An arginine on a helix of the gammaproteobacterial phosphatase NudJ marks the site considered here, with a cluster of glutamates to one side of it and a patch of leucines to the other. A strand and a loop bearing aspartates complete the surface, and the binder facing it is a nanobody. All structures and outcomes described here are computed predictions, untested by experiment.

Target sequence: MTFCPHNTVAVVVEQPAELKTPGDITQRFLIVEEISDGRQVFNQPAGHLEKGETLLQAALRETLEETAWQISLTGCLGQYQYTSPDNGECYLRTCFVGRALSHDPALKLDADIVQTHWLSQQELQQRQAELRSPLVMQVINDYLQGRVYPLNSVQHID

Starting nanobody: QVQLVESGGGLVQAGGSLRLSCAASGSTFSPIGQGWYRQAPGKQRELVATIFRRGKTYYADSVKGRFTISRDNAKNTVYLQMNSLKPEDTAVYYCRHIVARSYGTEDYWGQGTQVTVSS

Structure prediction before any mutation:
Amino acid sequence: MTFCPHNTVAVVVEQPAELKTPGDITQRFLIVEEISDGRQVFNQPAGHLEKGETLLQAALRETLEETAWQISLTGCLGQYQYTSPDNGECYLRTCFVGRALSHDPALKLDADIVQTHWLSQQELQQRQAELRSPLVMQVINDYLQGRVYPLNSVQHID
Amino acid sequence: QVQLVESGGGLVQAGGSLRLSCAASGSTFSPIGQGWYRQAPGKQRELVATIFRRGKTYYADSVKGRFTISRDNAKNTVYLQMNSLKPEDTAVYYCRHIVARSYGTEDYWGQGTQVTVSS
């Protein structure tokens, strides 16, 4: 039996000023509400690396597929390793920072996606039992602490 | 750059079928999402069907069960098979490719192909 962790990506996307109510300075983040094993859970846009794509491409693709947002990547939060207590599966997740560029609400989302939200750190804390994993809050905390590395810390070598 | 060329449109009687093709050209082409949109006279452009890089497909409710999106990656071509056509399907059909580039995405649109369904 070969140990094979899940190779995944996620993206922290902060709400752009254009979408805020005037005077609202609260930092909010793009969050996906989805059905997982019959439960509603909250996560960043995230998913598996697929054959034939780079980690950066996977991040752009998952954000598009799960939220209908086109983004540009601006930084990397690093790799996070997490073993789920529910199923014993190991996840290696490369987390990026993205800037929201455009949204196409006509694009259909995956069937498991209930909707997307812009949520603050405090709103996520209030929903802690509904977060997909501890990684959801951890990457937001790291982002807010300024632990952002250059994108070239993740390289694709042809 | 990437160019998209649609073909297969035309005039067809209600109940008939058409197959649209969208051929892409360009030396480096890596779509993360591909789709068909349509615009009838005096109406907003609307999504018809989408196929994502992983092959998952989505359809507007008005065409579900009648239209099928597919692709041939070897030919860089996306298809829309349109069966049981209705006069309400009359529109210009546009192909869209969303391509991952470096740190972001780019949109490419075809010029459109007319589909006219007579009653």

Numbering runs sequentially along each chain and follows no antibody scheme. At the start, the binder's I32 in CDR1 rests on that arginine, R61, and its neighbouring leucines. CDR2 presents R53, R54 and K56 to acidic target residues, while CDR3 lies along the helix and the target's Q70 to L73 strand. Framework residues Y37 and L47 meet the target's D104 to L107 loop. Each variant is made from the running best, initially this design, and compared with it.

I32F, in CDR1, scores below the running best. Isoleucine lies against the target's L60, R61 and L64, whereas phenylalanine gives up L64 for Q57, further along the helix. The binder's R53 also loses its hydrogen bond to the backbone of target K51, which suggests that the larger ring disturbs the fit nearby.

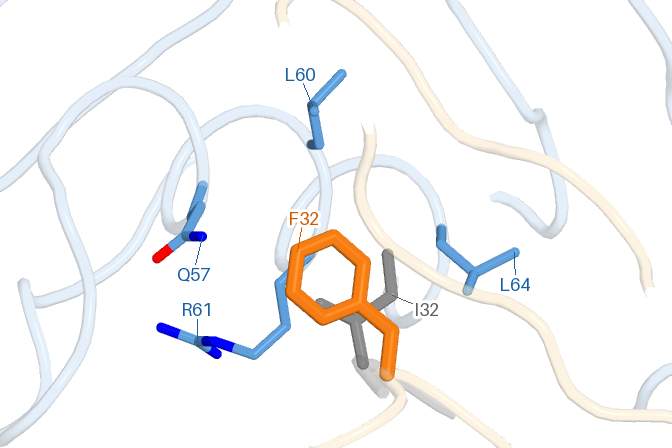
I32F beside target Q57, L60, R61 and L64, with the old side chain gray, the new one orange and the target's residues blue. In every panel, a dashed line is a polar contact in that particular model; a bond that most other predictions lack is treated as absent in the text.

The CDR2 variant R53I scores far below the running best. Arginine here forms a salt bridge with the target's E53, hydrogen-bonds to the backbone of K51 and G52, and lies against R61 despite their shared charge. The variant has no reliable predicted placement, but a short hydrocarbon side chain could supply none of those polar interactions.

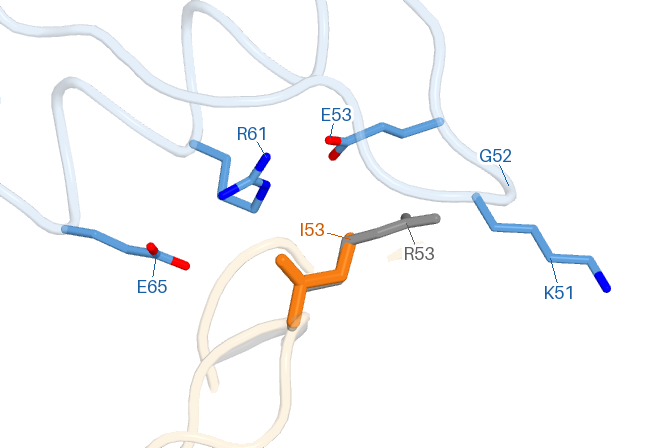
R53I laid onto the earlier design's pose, with target K51, G52, E53, R61 and E65.

With R96T in CDR3, the design scores far below the running best. R96 pairs with the target's D104 and hydrogen-bonds to Q70. Threonine lacks the charge and probably the reach to do the same, and the binder's position becomes uncertain.

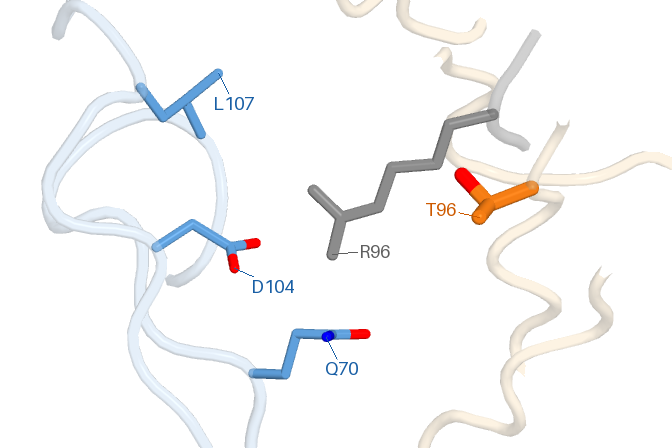
R96T near target Q70, D104 and L107.

Y103R and D107Y, both in CDR3, together score far below the running best. Y103 covers the target's L56 and L151 while its backbone bonds to that of L73, and D107 hydrogen-bonds to target Q70. A charge among leucines or a bulky ring beside the glutamine could each be harmful, but no dependable structure emerges and the effects cannot be separated.

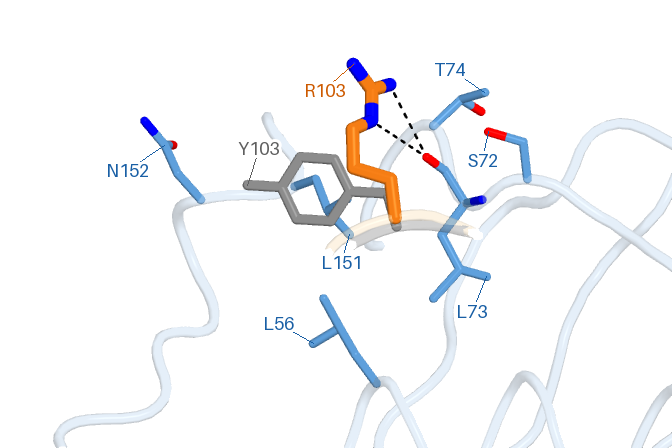
Y103R among target L56, S72, L73, T74, L151 and N152.

A variant combining I98R and Y103S in CDR3 also scores far below the running best. Both original side chains meet target leucines, I98 at L64 and Y103 at L56 and L151. Charged or small polar replacements presumably cover that surface poorly, although the modelled complex is too uncertain to show how.

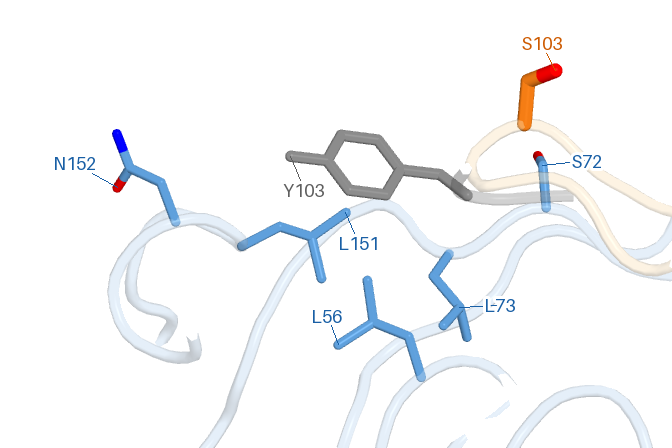
Y103S superposed on the earlier design's pose, with target L56, S72, L73, L151 and N152.

Pairing Y59F in CDR2 with R96W in CDR3 gives a design that scores far below the running best. Y59 only grazes the target's K108, whereas R96 supplies the salt bridge to D104, which tryptophan cannot form. The variant has no settled placement. Given R96T, the missing arginine is the likelier cause, though Y59F is not tested alone.

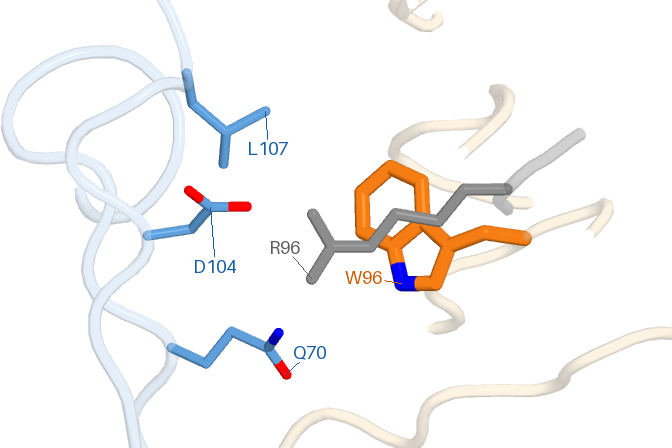
R96W with target Q70, D104 and L107.

R53K in CDR2, made with V99F in CDR3, scores below the running best. Lysine still leans on the target's R61 but makes neither the salt bridge to E53 nor the bonds to the K51 and G52 backbone. Binder position 99 has no lasting target contact in either form. Elsewhere, the binder's A100 gains target L60, and its D107 lets go of target Q70. Positive charge alone seems a poor substitute for arginine's broad array of hydrogen-bond donors, though V99F may share the blame.

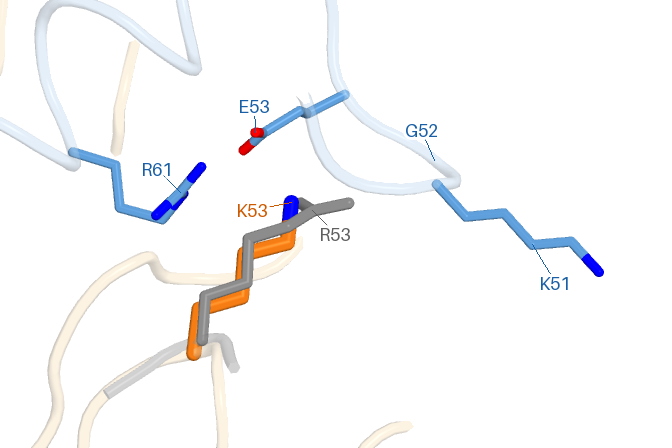
R53K beside target K51, G52, E53 and R61.

On its own, the CDR3 edit D107G scores below the running best. Glycine loses the hydrogen bond to the target's Q70, and the salt bridge between binder R96 and target D104 goes too. The binder's I98 and T105 settle against Q70, and T105 gains a backbone bond to target I71, but these gains apparently do not compensate.

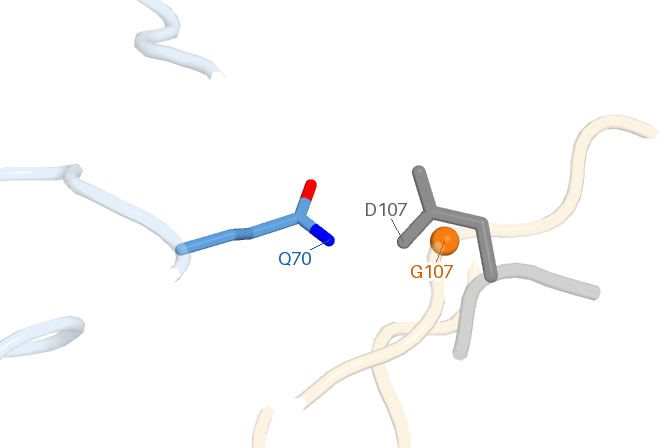
D107G next to target Q70.

R53V, in CDR2, scores far below the running best. As with isoleucine, the binder cannot be placed with confidence. Valine has no means of engaging the target's E53 or the neighbouring backbone, which strengthens the inference that this position needs a long side chain that donates hydrogen bonds.

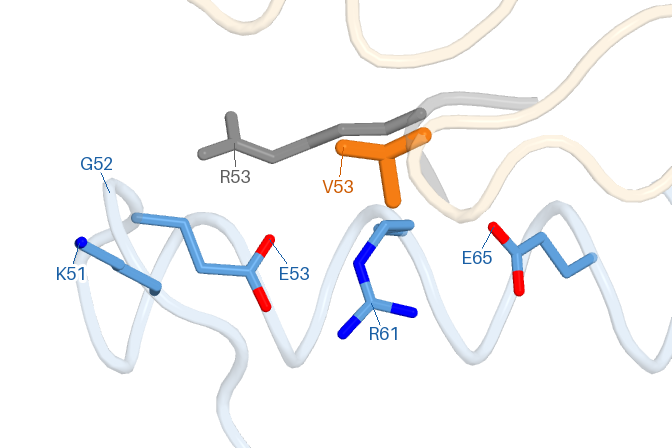
R53V laid onto the earlier design's pose, with target K51, G52, E53, R61 and E65.

Together, the CDR3 edits I98V and Y103F score far below the running best. One trims a carbon from the side chain on the target's L64, and the other removes the hydroxyl from the ring on L56 and L151. No trustworthy complex results. The original contacts do not explain so large a fall from such conservative edits, since the bond from Y103 to target L73 uses only backbone atoms.

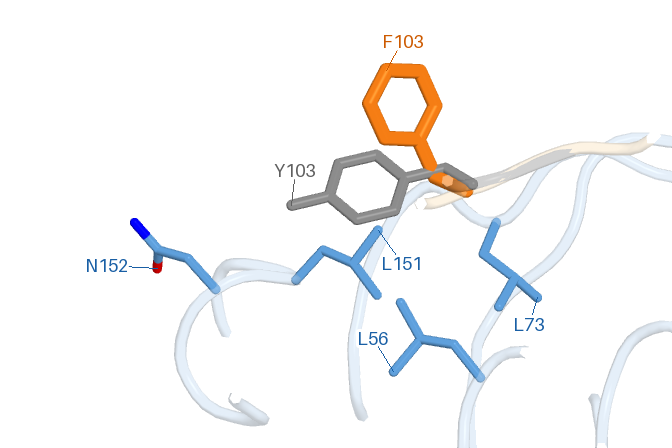
Y103F with target L56, L73, L151 and N152.

The variant carrying R96Y in CDR3 scores far below the running best. Tyrosine can form hydrogen bonds but offers the target's D104 no opposite charge, and the binder's placement is again unresolved. With small and aromatic replacements faring alike, arginine's combination of charge and length appears to be what counts.

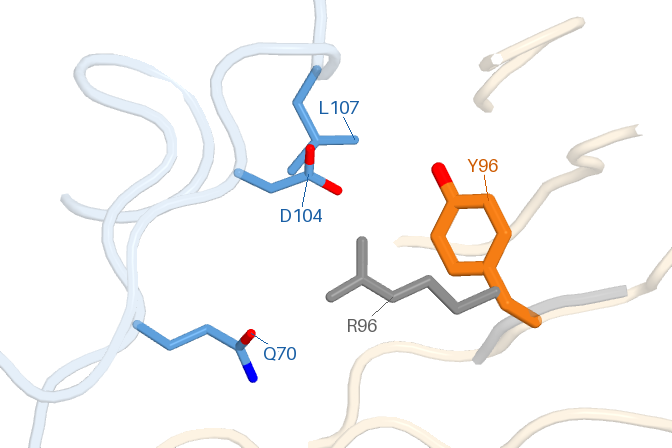
R96Y superposed on the earlier design's pose, with target Q70, D104 and L107.

S102E, in CDR3, scores above the running best and is carried forward. Serine merely brushes the target's L56 and L60, and glutamate brushes only L56. No new bond to the target appears, so the contacts leave this gain unexplained.

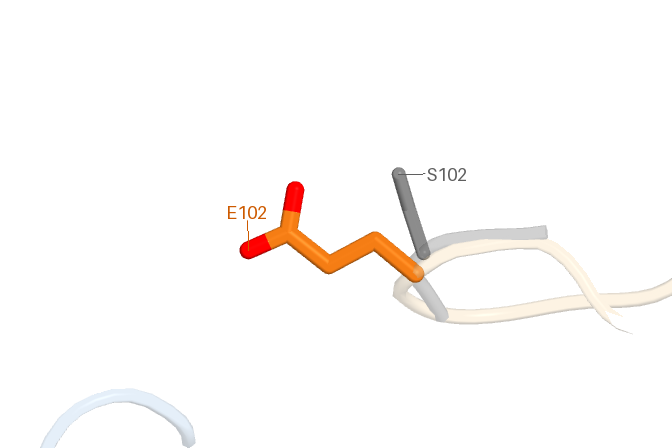
S102E, with no target residue close enough to be drawn.

Adding I32F in CDR1 and D107E in CDR3 yields a variant that scores far below the running best. Phenylalanine again trades the target's L64 for Q57, while glutamate preserves the hydrogen bond to Q70. The binder's F52 gains contact with target L107, but its R53 and R96 lose their hydrogen bonds to target K51 and Q70, respectively. The resemblance to I32F alone points toward the ring, without accounting for the larger drop.

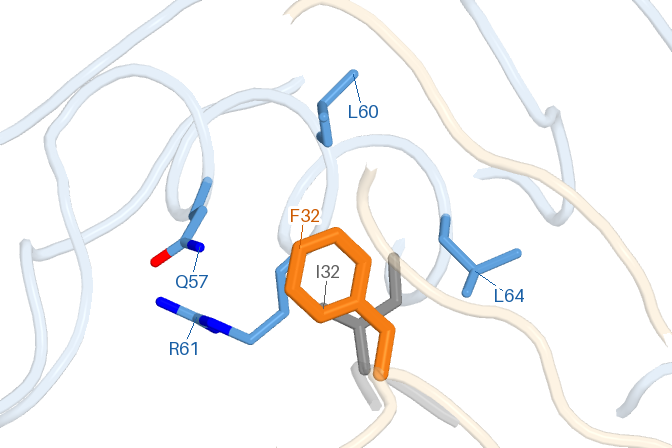
I32F against target Q57, L60, R61 and L64.

The CDR3 edit G104V scores above the running best and is kept alongside S102E. Glycine hardly reaches the target, whereas valine rests on S72 in the strand. Next door, the binder's T105 gains a backbone bond to target I71 and packs against Q70, and binder A100 reaches target L60. In exchange, binder Y103 leaves target L56, and T105 and D107 lose their hydrogen bonds to Q70. Valine favors an extended backbone, so it may help CDR3 pair with the target strand as well as adding surface.

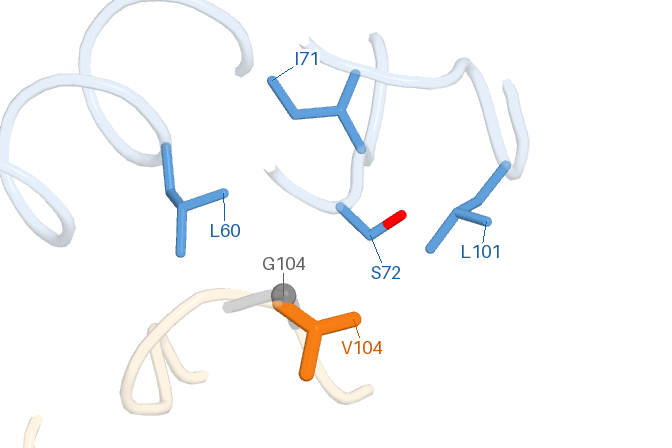
G104V near target L60, I71, S72 and L101.

With T105V in CDR3, the design scores far below the running best. Valine is nearly threonine's shape and touches the target's L60 and Q70, but the hydrogen bonding to the I71 backbone disappears. Target Q70 also regains its bond to binder D107 while losing that to R96. Since the edit only exchanges a hydroxyl for a methyl, the hydroxyl probably helps hold the loop against the strand.

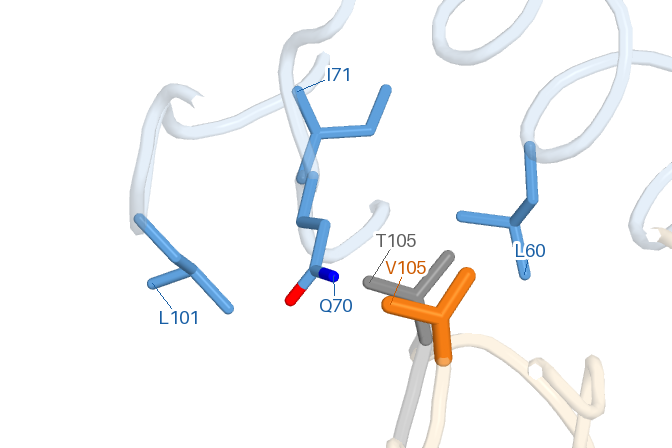
T105V beside target L60, Q70, I71 and L101.

F52R in CDR2 and D107E in CDR3 jointly score above the running best, and both are retained. Phenylalanine lies on the target's L64 and E65. Arginine gives up L64, but forms salt bridges with E65 and D110 and hydrogen-bonds to the E65 backbone, a natural match for this acidic surface. The longer E107 restores a hydrogen bond to target Q70, which also gains one from binder T105 and loses that from R96. Nearby, binder R53 adds a salt bridge to target E50, and binder Y58 leaves target L109 and shifts its hydrogen bond from the backbone of D110 to the side chain. Neither edit is tested alone, so the credit belongs to the pair.

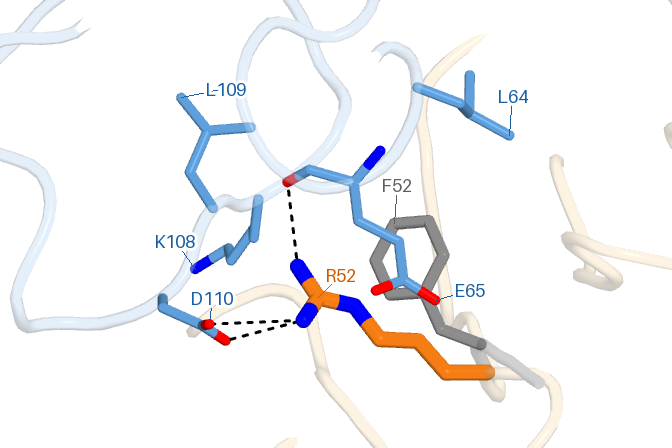
F52R with target L64, E65, K108, L109 and D110.

The combination of I32D in CDR1 and T105Q in CDR3 scores far below the running best. Aspartate touches the target's R61 without forming a salt bridge, and abandons L60 and L64. Glutamine turns toward those leucines and bonds to the L60 backbone, giving up threonine's ties to target Q70 and I71. The binder's R53 also loses its salt bridge to target E50. Both the charge beside the leucines and the lost strand pairing could contribute.

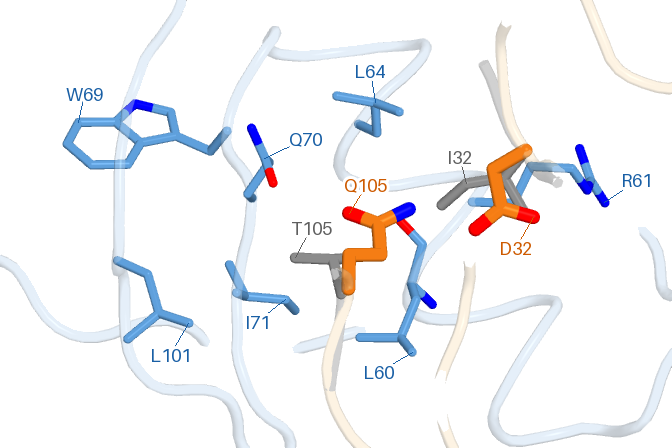
T105Q and I32D among target L60, R61, L64, W69, Q70, I71 and L101.

I98F, in CDR3, scores about level with the running best and is not adopted. The ring keeps isoleucine's contacts with the target's L64 and Q70 and extends to L107. However, binder L47 loses target A106 and binder T105 loses target L60, so the added packing may simply be offset.

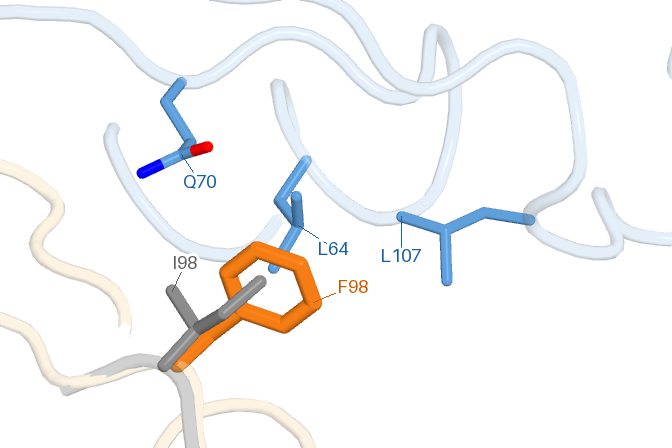
I98F near target L64, Q70 and L107.

The best design overall carries F52R, S102E, G104V and D107E. It scores far above the starting nanobody, and its interface is predicted with confidence.

Final nanobody: QVQLVESGGGLVQAGGSLRLSCAASGSTFSPIGQGWYRQAPGKQRELVATIRRRGKTYYADSVKGRFTISRDNAKNTVYLQMNSLKPEDTAVYYCRHIVAREYVTEEYWGQGTQVTVSS

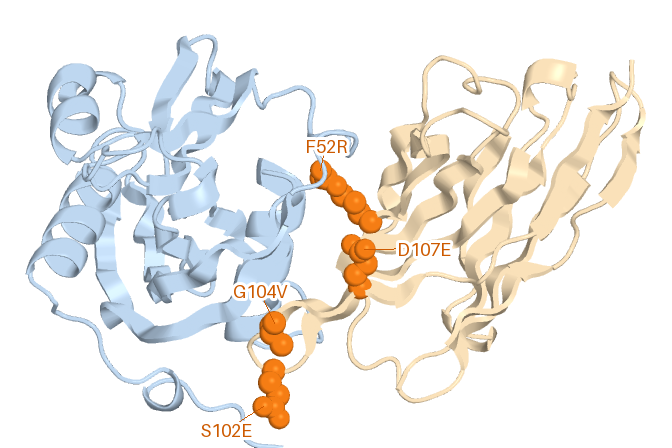
The whole final complex, with the target pale blue, the binder pale orange and the side chains that differ from the start as orange spheres.

The predictions favor a binder that meets the acidic parts of this site with arginines: R53 toward the target's E50, E53 and K51 backbone, and R96 toward its D104. Arginine at binder position 52, spanning target E65 and D110, is favored in company with E107, which reaches target Q70. Over the target's leucines, the preference is for hydrophobic side chains of suitable size, with isoleucine at binder position 32, isoleucine or phenylalanine at 98, and tyrosine at 103, although that tyrosine is only ever replaced alongside another edit. Along the target strand, the models favor backbone pairing with I71 and L73, supported by the binder's V104 and T105. Glutamate at binder position 102 helps for no evident structural reason.

On the same predicted evidence, the things to avoid in the binder are uncharged replacements for R53 or R96, phenylalanine at 32, glycine at 107 and loss of the hydroxyl at 105. Lysine at 53, aspartate at 32 and glutamine at 105 are suspect as well, though each appears only in a paired edit.